Biochemist: The target is a Fic family protein from Chloroflexota: MTKPISQWMSELYSYGPEAGLSARQTDGLMYANQTGQISRGGYMEVTGVSLATASRDLADLVAKGFLTLEGRTRDRVYRPVPVEQVLGSSPDR

The starting minibinder is: GPAFSPEEQQRIFELAVRFLREANENPESLRLERLYTAALEALEPFLPNREQMEIFDTDDPEEFGRGTIERVGGNAEALEEFLPPLQAFVRLMQ

Folding the sequences together gives this model.
Amino acid sequence: MTKPISQWMSELYSYGPEAGLSARQTDGLMYANQTGQISRGGYMEVTGVSLATASRDLADLVAKGFLTLEGRTRDRVYRPVPVEQVLGSSPDR
Amino acid sequence: GPAFSPEEQQRIFELAVRFLREANENPESLRLERLYTAALEALEPFLPNREQMEIFDTDDPEEFGRGTIERVGGNAEALEEFLPPLQAFVRLMQ
């Protein structure tokens, strides 16, 4: 029996701050998981930040293991690491 | 500080072109992505308009290089802030 997606999303949302994500990074990560990807432009739309801030936040999410890089600069997208991979190694979440 | 000469601007243009070309060839490199971020952060205080910053969200290395010189080439302070990410890139490629 697999965990419903809504429960995975709730656990991911709670995990973000524990992993050191800002509130806006957590929001961007939730959006990326909901849609399957996020671009710098999409992150700017969700969070209201500048292009440079979006780039920094997303690179930090990649560094922390929440997203992976895909494509080149204009067509760059950030794809979520599967939520069960992000969360499945910690028993006390 | 003092303005950059045409020769120094040409060198900065060439570095910017090389940088984006290498980033395009290594799209999975977090290190190059962070240097790209640093370049955007260096330019942003001098180009707060989102539309002006959009020229740097490009896959065309020559467009990136021309944008650098056209938007900040006459501003020595901006070029001084922009150089460290490019110099870090040069060291990375060695």
């Amino acid at each position: 029996m697999t965990k419903p997606i809504s429960q995975w999303m709730s656990e991911l949302y709670s995990y973000g701050p524990e992993a050191g994500l800002s509130a806006r990074q957590t929001d961007g990560l939730m959006y990326a998981n909901q849609t399957g990807q996020i671009s710098r432009g999409g992150y700017m739309e969700v969070t209201g930040v500048s292009l440079a801030t979006a780039s920094r936040d997303l690179a930090d999410l990649v560094a922390k293991g929440f997203l992976t890089l895909e494509g080149r600069t204009r067509d760059r997208v950030y794809r979520p690491v599967p939520v069960e991979q992000v969360l499945g190694s910690s028993p006390d979440r | 500080g003092p303005a950059f000469s045409p020769e120094e601007q040409q060198r900065i243009f060439e570095l910017a072109v090389r940088f984006l070309r290498e980033a395009n060839e290594n799209p999975e490199s977090l290190r190059l992505e962070r240097l790209y971020t640093a370049a955007l952060e260096a330019l942003e205080p001098f180009l707060p308009n989102r539309e002006q910053m959009e020229i740097f969200d490009t896959d065309d290395p020559e467009e990136f290089g021309r944008g650098t010189i056209e938007r900040v080439g006459g501003n020595a302070e901006a070029l001084e802030e922009f150089l460290p990410p490019l110099q870090a890139f040069v060291r990375l490629m060695q």

However plausible, all structures and binding effects here are predictions, not measurements.

Does Asp57Ala/Asp59Ser sacrifice binding strength?

Structural biologist: Yes, predicted strength falls sharply. In a binder loop, Asp57 forms a salt bridge with target Arg40, while Asp59 lies against target Arg72 and Arg74 and hydrogen-bonds to the nearby backbone. The variant has no reliable pose, perhaps because this basic patch needs acidic partners. The starting sequence remains the working design.

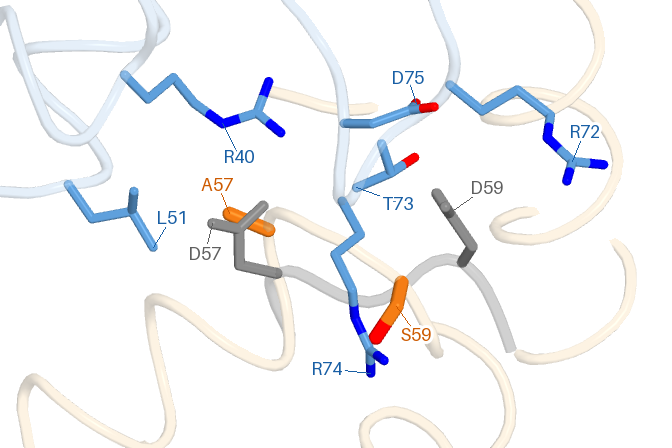
Asp57Ala/Asp59Ser overlaid on the earlier pose near target Arg40, Arg72 and Arg74, with old side chains gray, new ones orange and target residues blue. Here and below, any dashes link polar atoms that lie close in one sampled model; the description keeps to bonds found in a majority of the models.

Biochemist: Claim: Ser29Asp and the working design bind about equally. True or false?

Structural biologist: False; the variant is predicted to bind far worse. Loop residue Ser29 only grazes target Leu69, and aspartate finds no lasting partner. Binder Pro27 also loses its backbone hydrogen bond to target Arg76, suggesting a disturbed loop, although binder Asp57 gains contact with target Leu51.

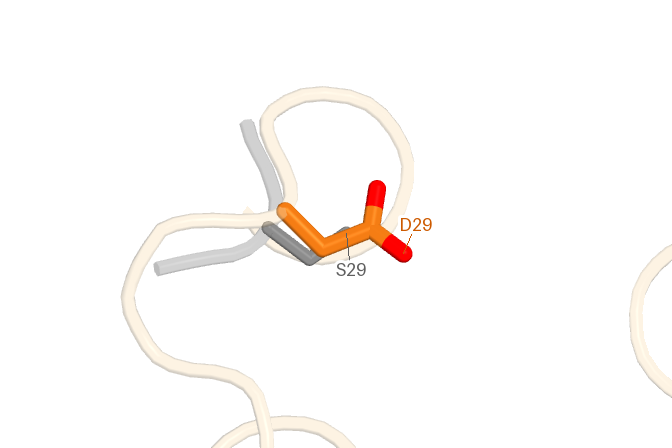
Ser29Asp, with no target residue close enough to draw.

Biochemist: Evaluate Ala38Arg/Asp59Asn: better binder, worse binder, or equivalent?

Structural biologist: A far worse binder, as modelled. Ala38 in helix 2 has no stable target contact, whereas Asp59 sits against two target arginines. Added positive charge and lost negative charge could both hurt here, but without a trustworthy pose that is conjecture.

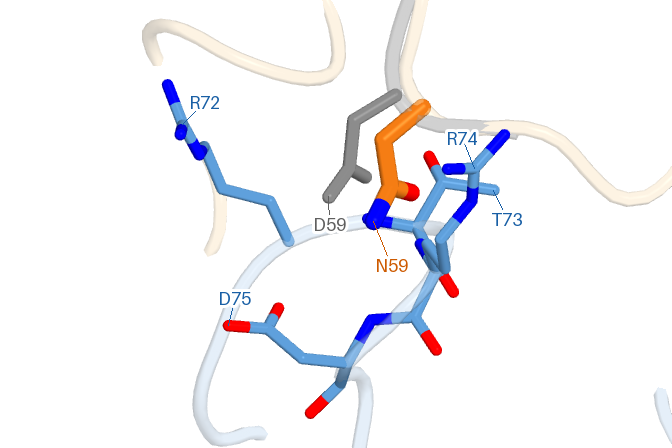
Asp59Asn overlaid on the earlier pose beside target Arg72 through Asp75.

Biochemist: Does Tyr36Phe/Asp59Asn sacrifice binding strength?

Structural biologist: Yes, the computed loss is large. Phenylalanine in helix 2 keeps tyrosine's packing against target Thr73. Asn59 retains the aspartate's contacts and even trades a like-charge encounter with target Asp75 for a hydrogen bond. The contacts don't explain the loss, though removing a negative charge near arginines may matter.

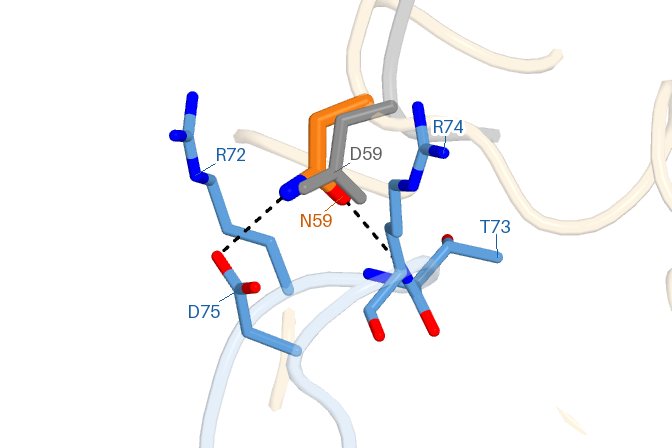
Asp59Asn beside target Arg72, Thr73, Arg74 and Asp75.

Biochemist: Claim: Arg34Ala binds about as well as the working design. True or false?

Structural biologist: False; predicted binding is far worse. Arg34 in helix 2 only brushes target Ala59, Asp60 and Ala63, yet alanine leaves the binder without a dependable placement. Such light contacts don't account for so large an effect.

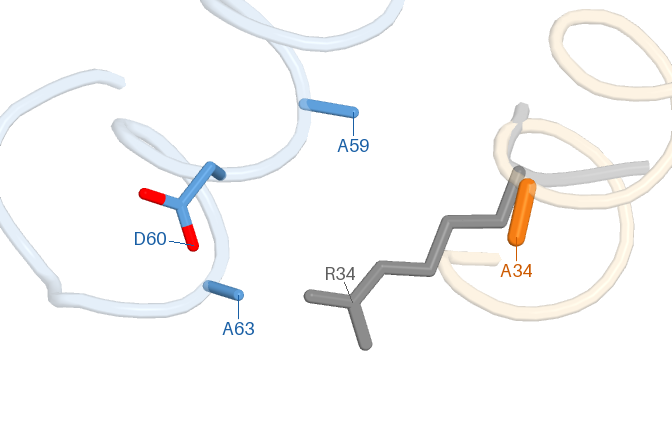
Arg34Ala near target Ala59, Asp60 and Ala63.

Biochemist: Evaluate Glu41Leu: better, worse, or equivalent?

Structural biologist: Far worse, by prediction. Glu41 in helix 2 rests against target Ala52 and forms a salt bridge with target Arg56. Leucine cannot pair with that charge, which may be why no convincing complex emerges.

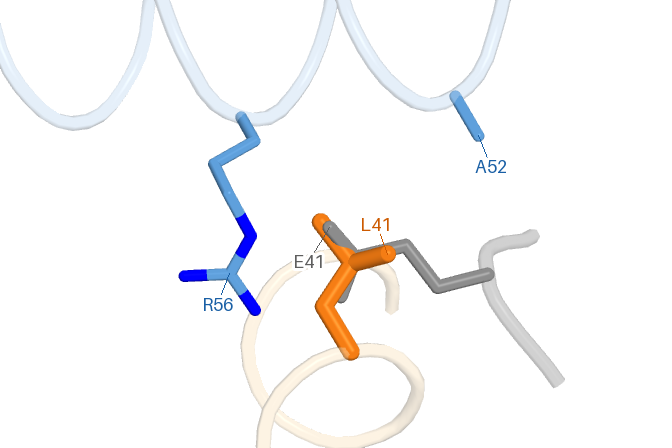
Glu41Leu overlaid on the earlier pose near target Ala52 and Arg56.

Biochemist: Does Leu30Arg/Leu40Pro give up binding strength?

Structural biologist: Yes, a great deal of predicted strength, and the pose becomes uncertain. Both leucines make hydrophobic contacts from helix 2: Leu30 with target Ala59, Val62 and Ala63, and Leu40 with target Leu51 and Ala52. Arginine brings charge to a nonpolar patch and proline tends to break helices, so either could be responsible.

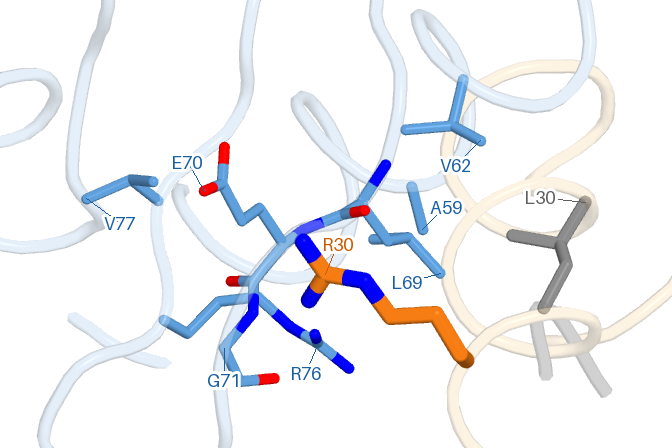
Leu30Arg overlaid on the earlier pose near target Ala59, Val62, Leu69 and Arg76.

Biochemist: Claim: Thr37Trp/Arg50Phe and the working design bind about equally. True or false?

Structural biologist: False; expected binding is far weaker, with no settled pose. Thr37 in helix 2 hydrogen-bonds to target Ser55 and nestles against Arg56. Arg50 in helix 3 meets target Met44 and bonds to the Val49 backbone. The aromatic replacements probably forfeit those bonds, and tryptophan may crowd the target helix.

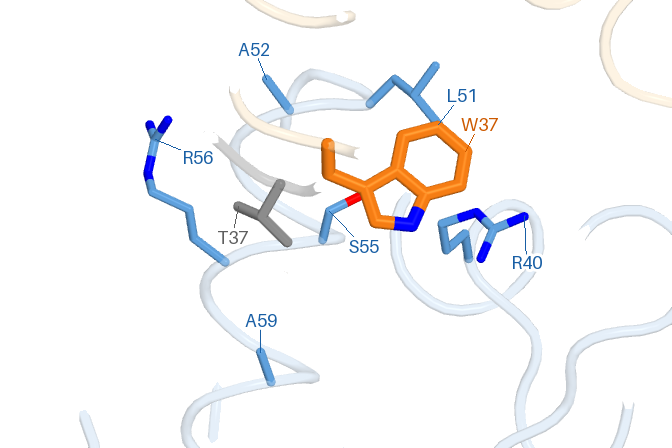
Thr37Trp near target Ala52, Ser55 and Arg56.

Biochemist: Evaluate Leu40Arg: better binder, worse binder, or equivalent?

Structural biologist: Far worse in the predictions. Replacing just the leucine that covers target Leu51 and Ala52 is enough to leave the complex unresolved. As with proline, the likely problem includes losing a well-fitted hydrophobic side chain.

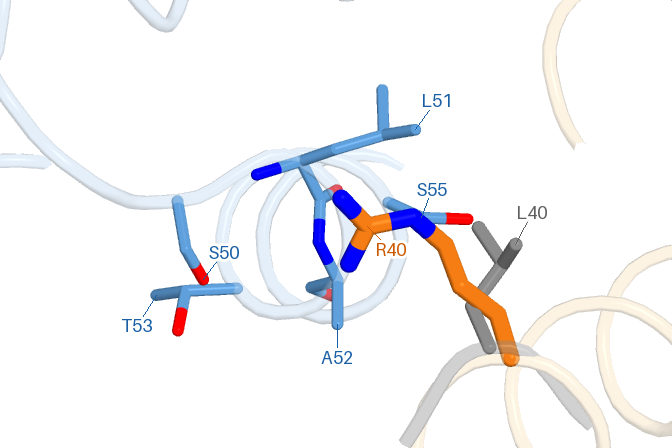
Binder Leu40Arg overlaid on the earlier pose near target Leu51 and Ala52.

Biochemist: Does Thr37His/Glu41Trp sacrifice binding strength?

Structural biologist: Yes, modelled strength drops steeply. Bulky rings replace the threonine bonded to target Ser55 and the glutamate paired with target Arg56. No credible pose remains, so crowding and lost polar bonds are only possible explanations.

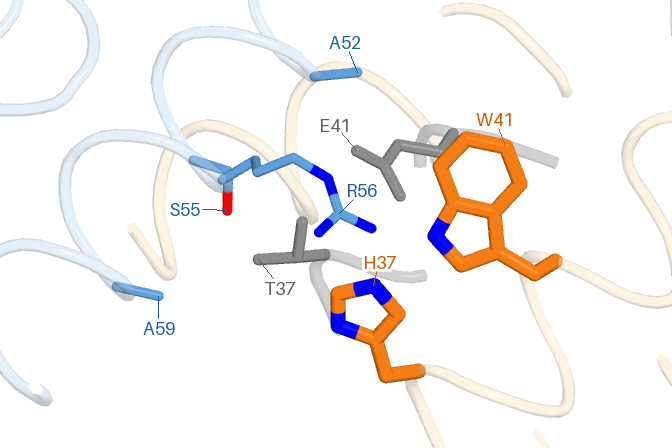
Thr37His/Glu41Trp overlaid on the earlier pose near target Ser55 and Arg56.

Biochemist: Claim: Leu30Ala/Asp57Ser binds about as well as the working design. True or false?

Structural biologist: False; it is predicted to bind far worse and cannot be placed reliably. Alanine would cover less of the patch around target Val62, and serine cannot replace the salt bridge to target Arg40. Neither replacement is tested alone, so their shares are unknown.

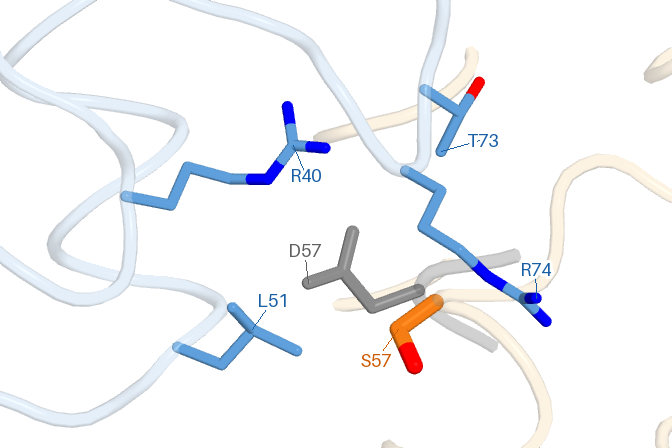
Asp57Ser overlaid on the earlier pose near target Arg40, Leu51 and Arg74.

Biochemist: Evaluate Arg34Leu: better, worse, or equivalent?

Structural biologist: A better binder, as computed. Where arginine skims target Ala59, Asp60 and Ala63, leucine lightly meets Arg56 and Ala59, and binder Glu44 gains a hydrogen bond to the target Ala52 backbone. Removing the charge cannot be the whole story, since alanine does that too; leucine's nonpolar bulk may help seat the helix. This variant becomes the working design.

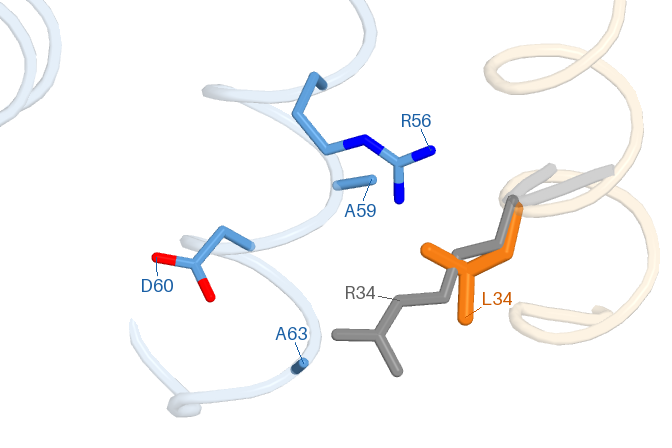
Arg34Leu near target Arg56, Ala59, Asp60 and Ala63.

Biochemist: Does Thr58Asp cost binding strength?

Structural biologist: Yes, the predicted cost is large. Loop residue Thr58 hydrogen-bonds to target Arg74. Aspartate might seem a natural partner for arginine, yet the binding mode becomes uncertain. Perhaps a third consecutive aspartate distorts the binder loop.

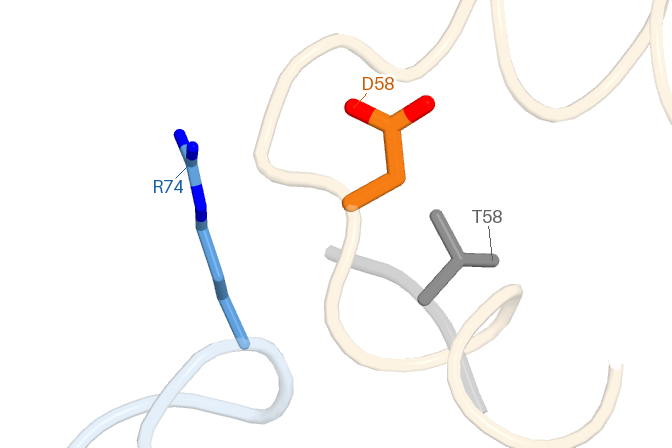
Thr58Asp beside target Arg74.

Biochemist: Claim: Glu54Lys and the working design bind about equally. True or false?

Structural biologist: False; modelled binding is far worse. Glu54 in helix 3 just reaches target Leu51, while lysine holds no contact. Binder Leu20 gains packing against target Thr73, but binder Glu44 loses its new backbone bond. The charge reversal may be unwelcome near this arginine-rich surface.

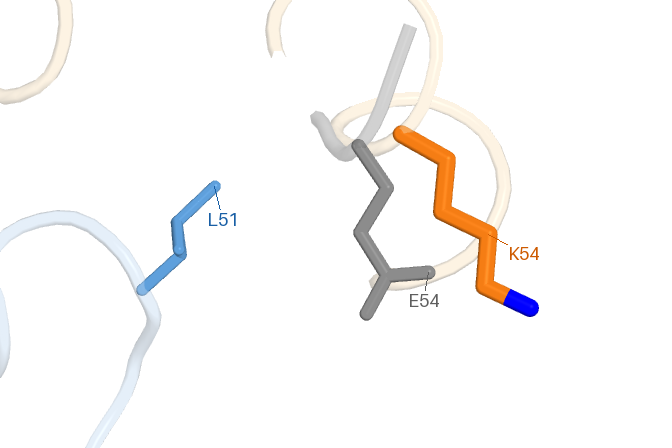
Glu54Lys near target Leu51.

Biochemist: Evaluate Leu20Val/Leu34Trp: better binder, worse binder, or equivalent?

Structural biologist: A worse binder, by prediction. Tryptophan packs more fully than leucine, against target Arg56, Ala59 and Asp60, but binder Glu44 again loses its bond to target Ala52. In helix 1, valine gives up Leu20's faint contact with target Thr73. Either replacement could be at fault, and the working design keeps both leucines.

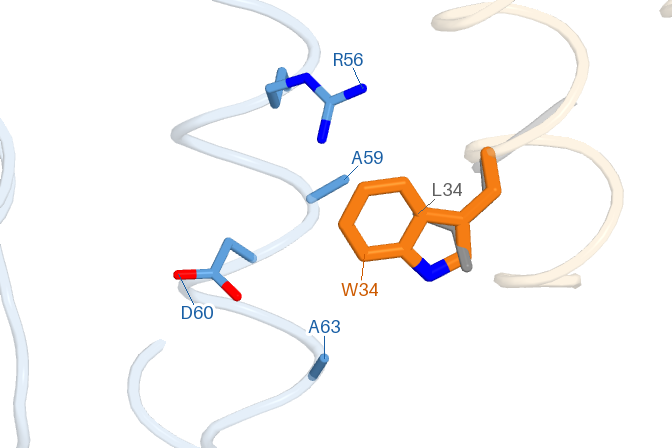
Leu34Trp near target Arg56, Ala59 and Asp60.

Biochemist: Does Asn24Tyr/Leu40His sacrifice binding strength?

Structural biologist: Yes, expected strength falls greatly, and no clear pose survives. Asn24 in helix 1 lies against target Arg72, where tyrosine may be too large. Histidine puts a polar ring at the hydrophobic contact with target Leu51 and Ala52. That fits the earlier losses at binder position 40, without isolating the cause.

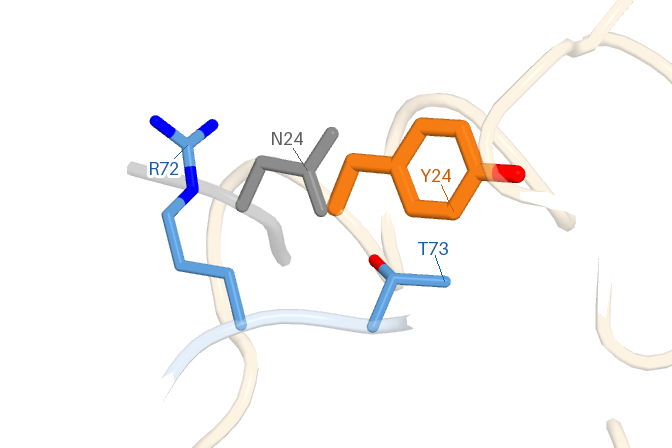
Asn24Tyr near target Arg72 and Thr73.

Biochemist: Claim: Tyr36Phe/Pro84Arg and the working design bind about equally. True or false?

Structural biologist: False; the variant is predicted to bind better, and both replacements are kept. Phe36 rests against target Arg40 and Thr73, as tyrosine does in the working design, and neither residue at position 84 in helix 5 holds a target contact. Binder Asn24 gains a hydrogen bond to target Thr73, which may help, but neither replacement can be credited alone. The result also casts suspicion on Asp59Asn in the earlier Tyr36Phe pairing.

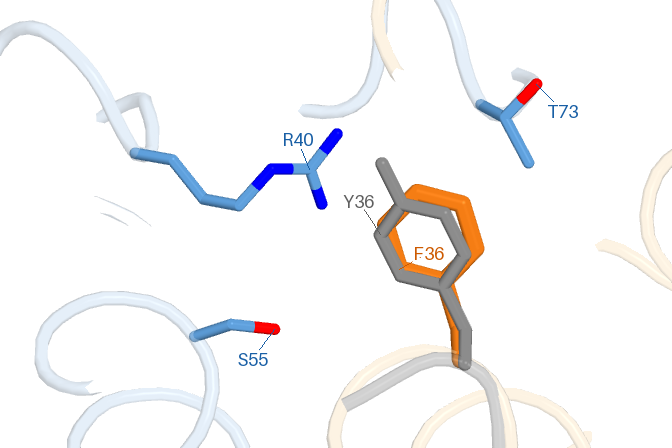
Tyr36Phe near target Arg40, Ser55 and Thr73.

Biochemist: Which design is best overall?

Structural biologist: The one carrying Arg34Leu/Tyr36Phe/Pro84Arg, with a confidently modelled interface and far better predicted binding than the start: GPAFSPEEQQRIFELAVRFLREANENPESLRLELLFTAALEALEPFLPNREQMEIFDTDDPEEFGRGTIERVGGNAEALEEFLRPLQAFVRLMQ

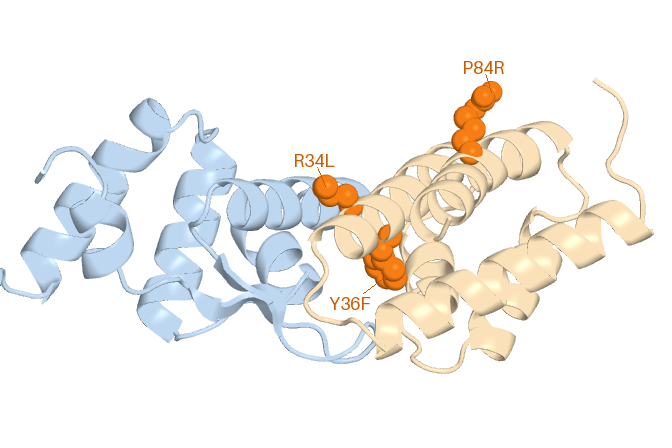
The final complex, with the target pale blue, the binder pale orange and the Arg34Leu/Tyr36Phe/Pro84Arg side chains as orange spheres.

Biochemist: What does this target want from a binder?

Structural biologist: The predictions favor a helix 2 that combines hydrophobic packing with well-placed polar groups. Binder Leu30 covers target Val62 and Ala63, Leu40 covers target Leu51 and Ala52, and Phe36 lays its ring against target Arg40 and Thr73. Small, polar Thr37 bonds to target Ser55. Among the binder's acids, Glu33 pairs with target Arg40 and Arg76, Glu41 pairs with target Arg56, and Glu44 bonds to target Ser50, although Glu33 and Glu44 are never varied. At position 34, medium-sized, nonpolar leucine fares best of those tried.

Outside that helix, binder Leu20, Asn24, Thr58 and Asp59 hold the target loop from Arg72 to Arg74 through packing, hydrogen bonds and the aspartate's salt bridges.

The predictions argue against removing acids that face arginines, putting charge on the hydrophobic patches, or shrinking position 34 to alanine, and probably against large rings at 37. Negative charge has to be in the right place, since aspartate at binder position 29 or 58 sharply weakens predicted binding.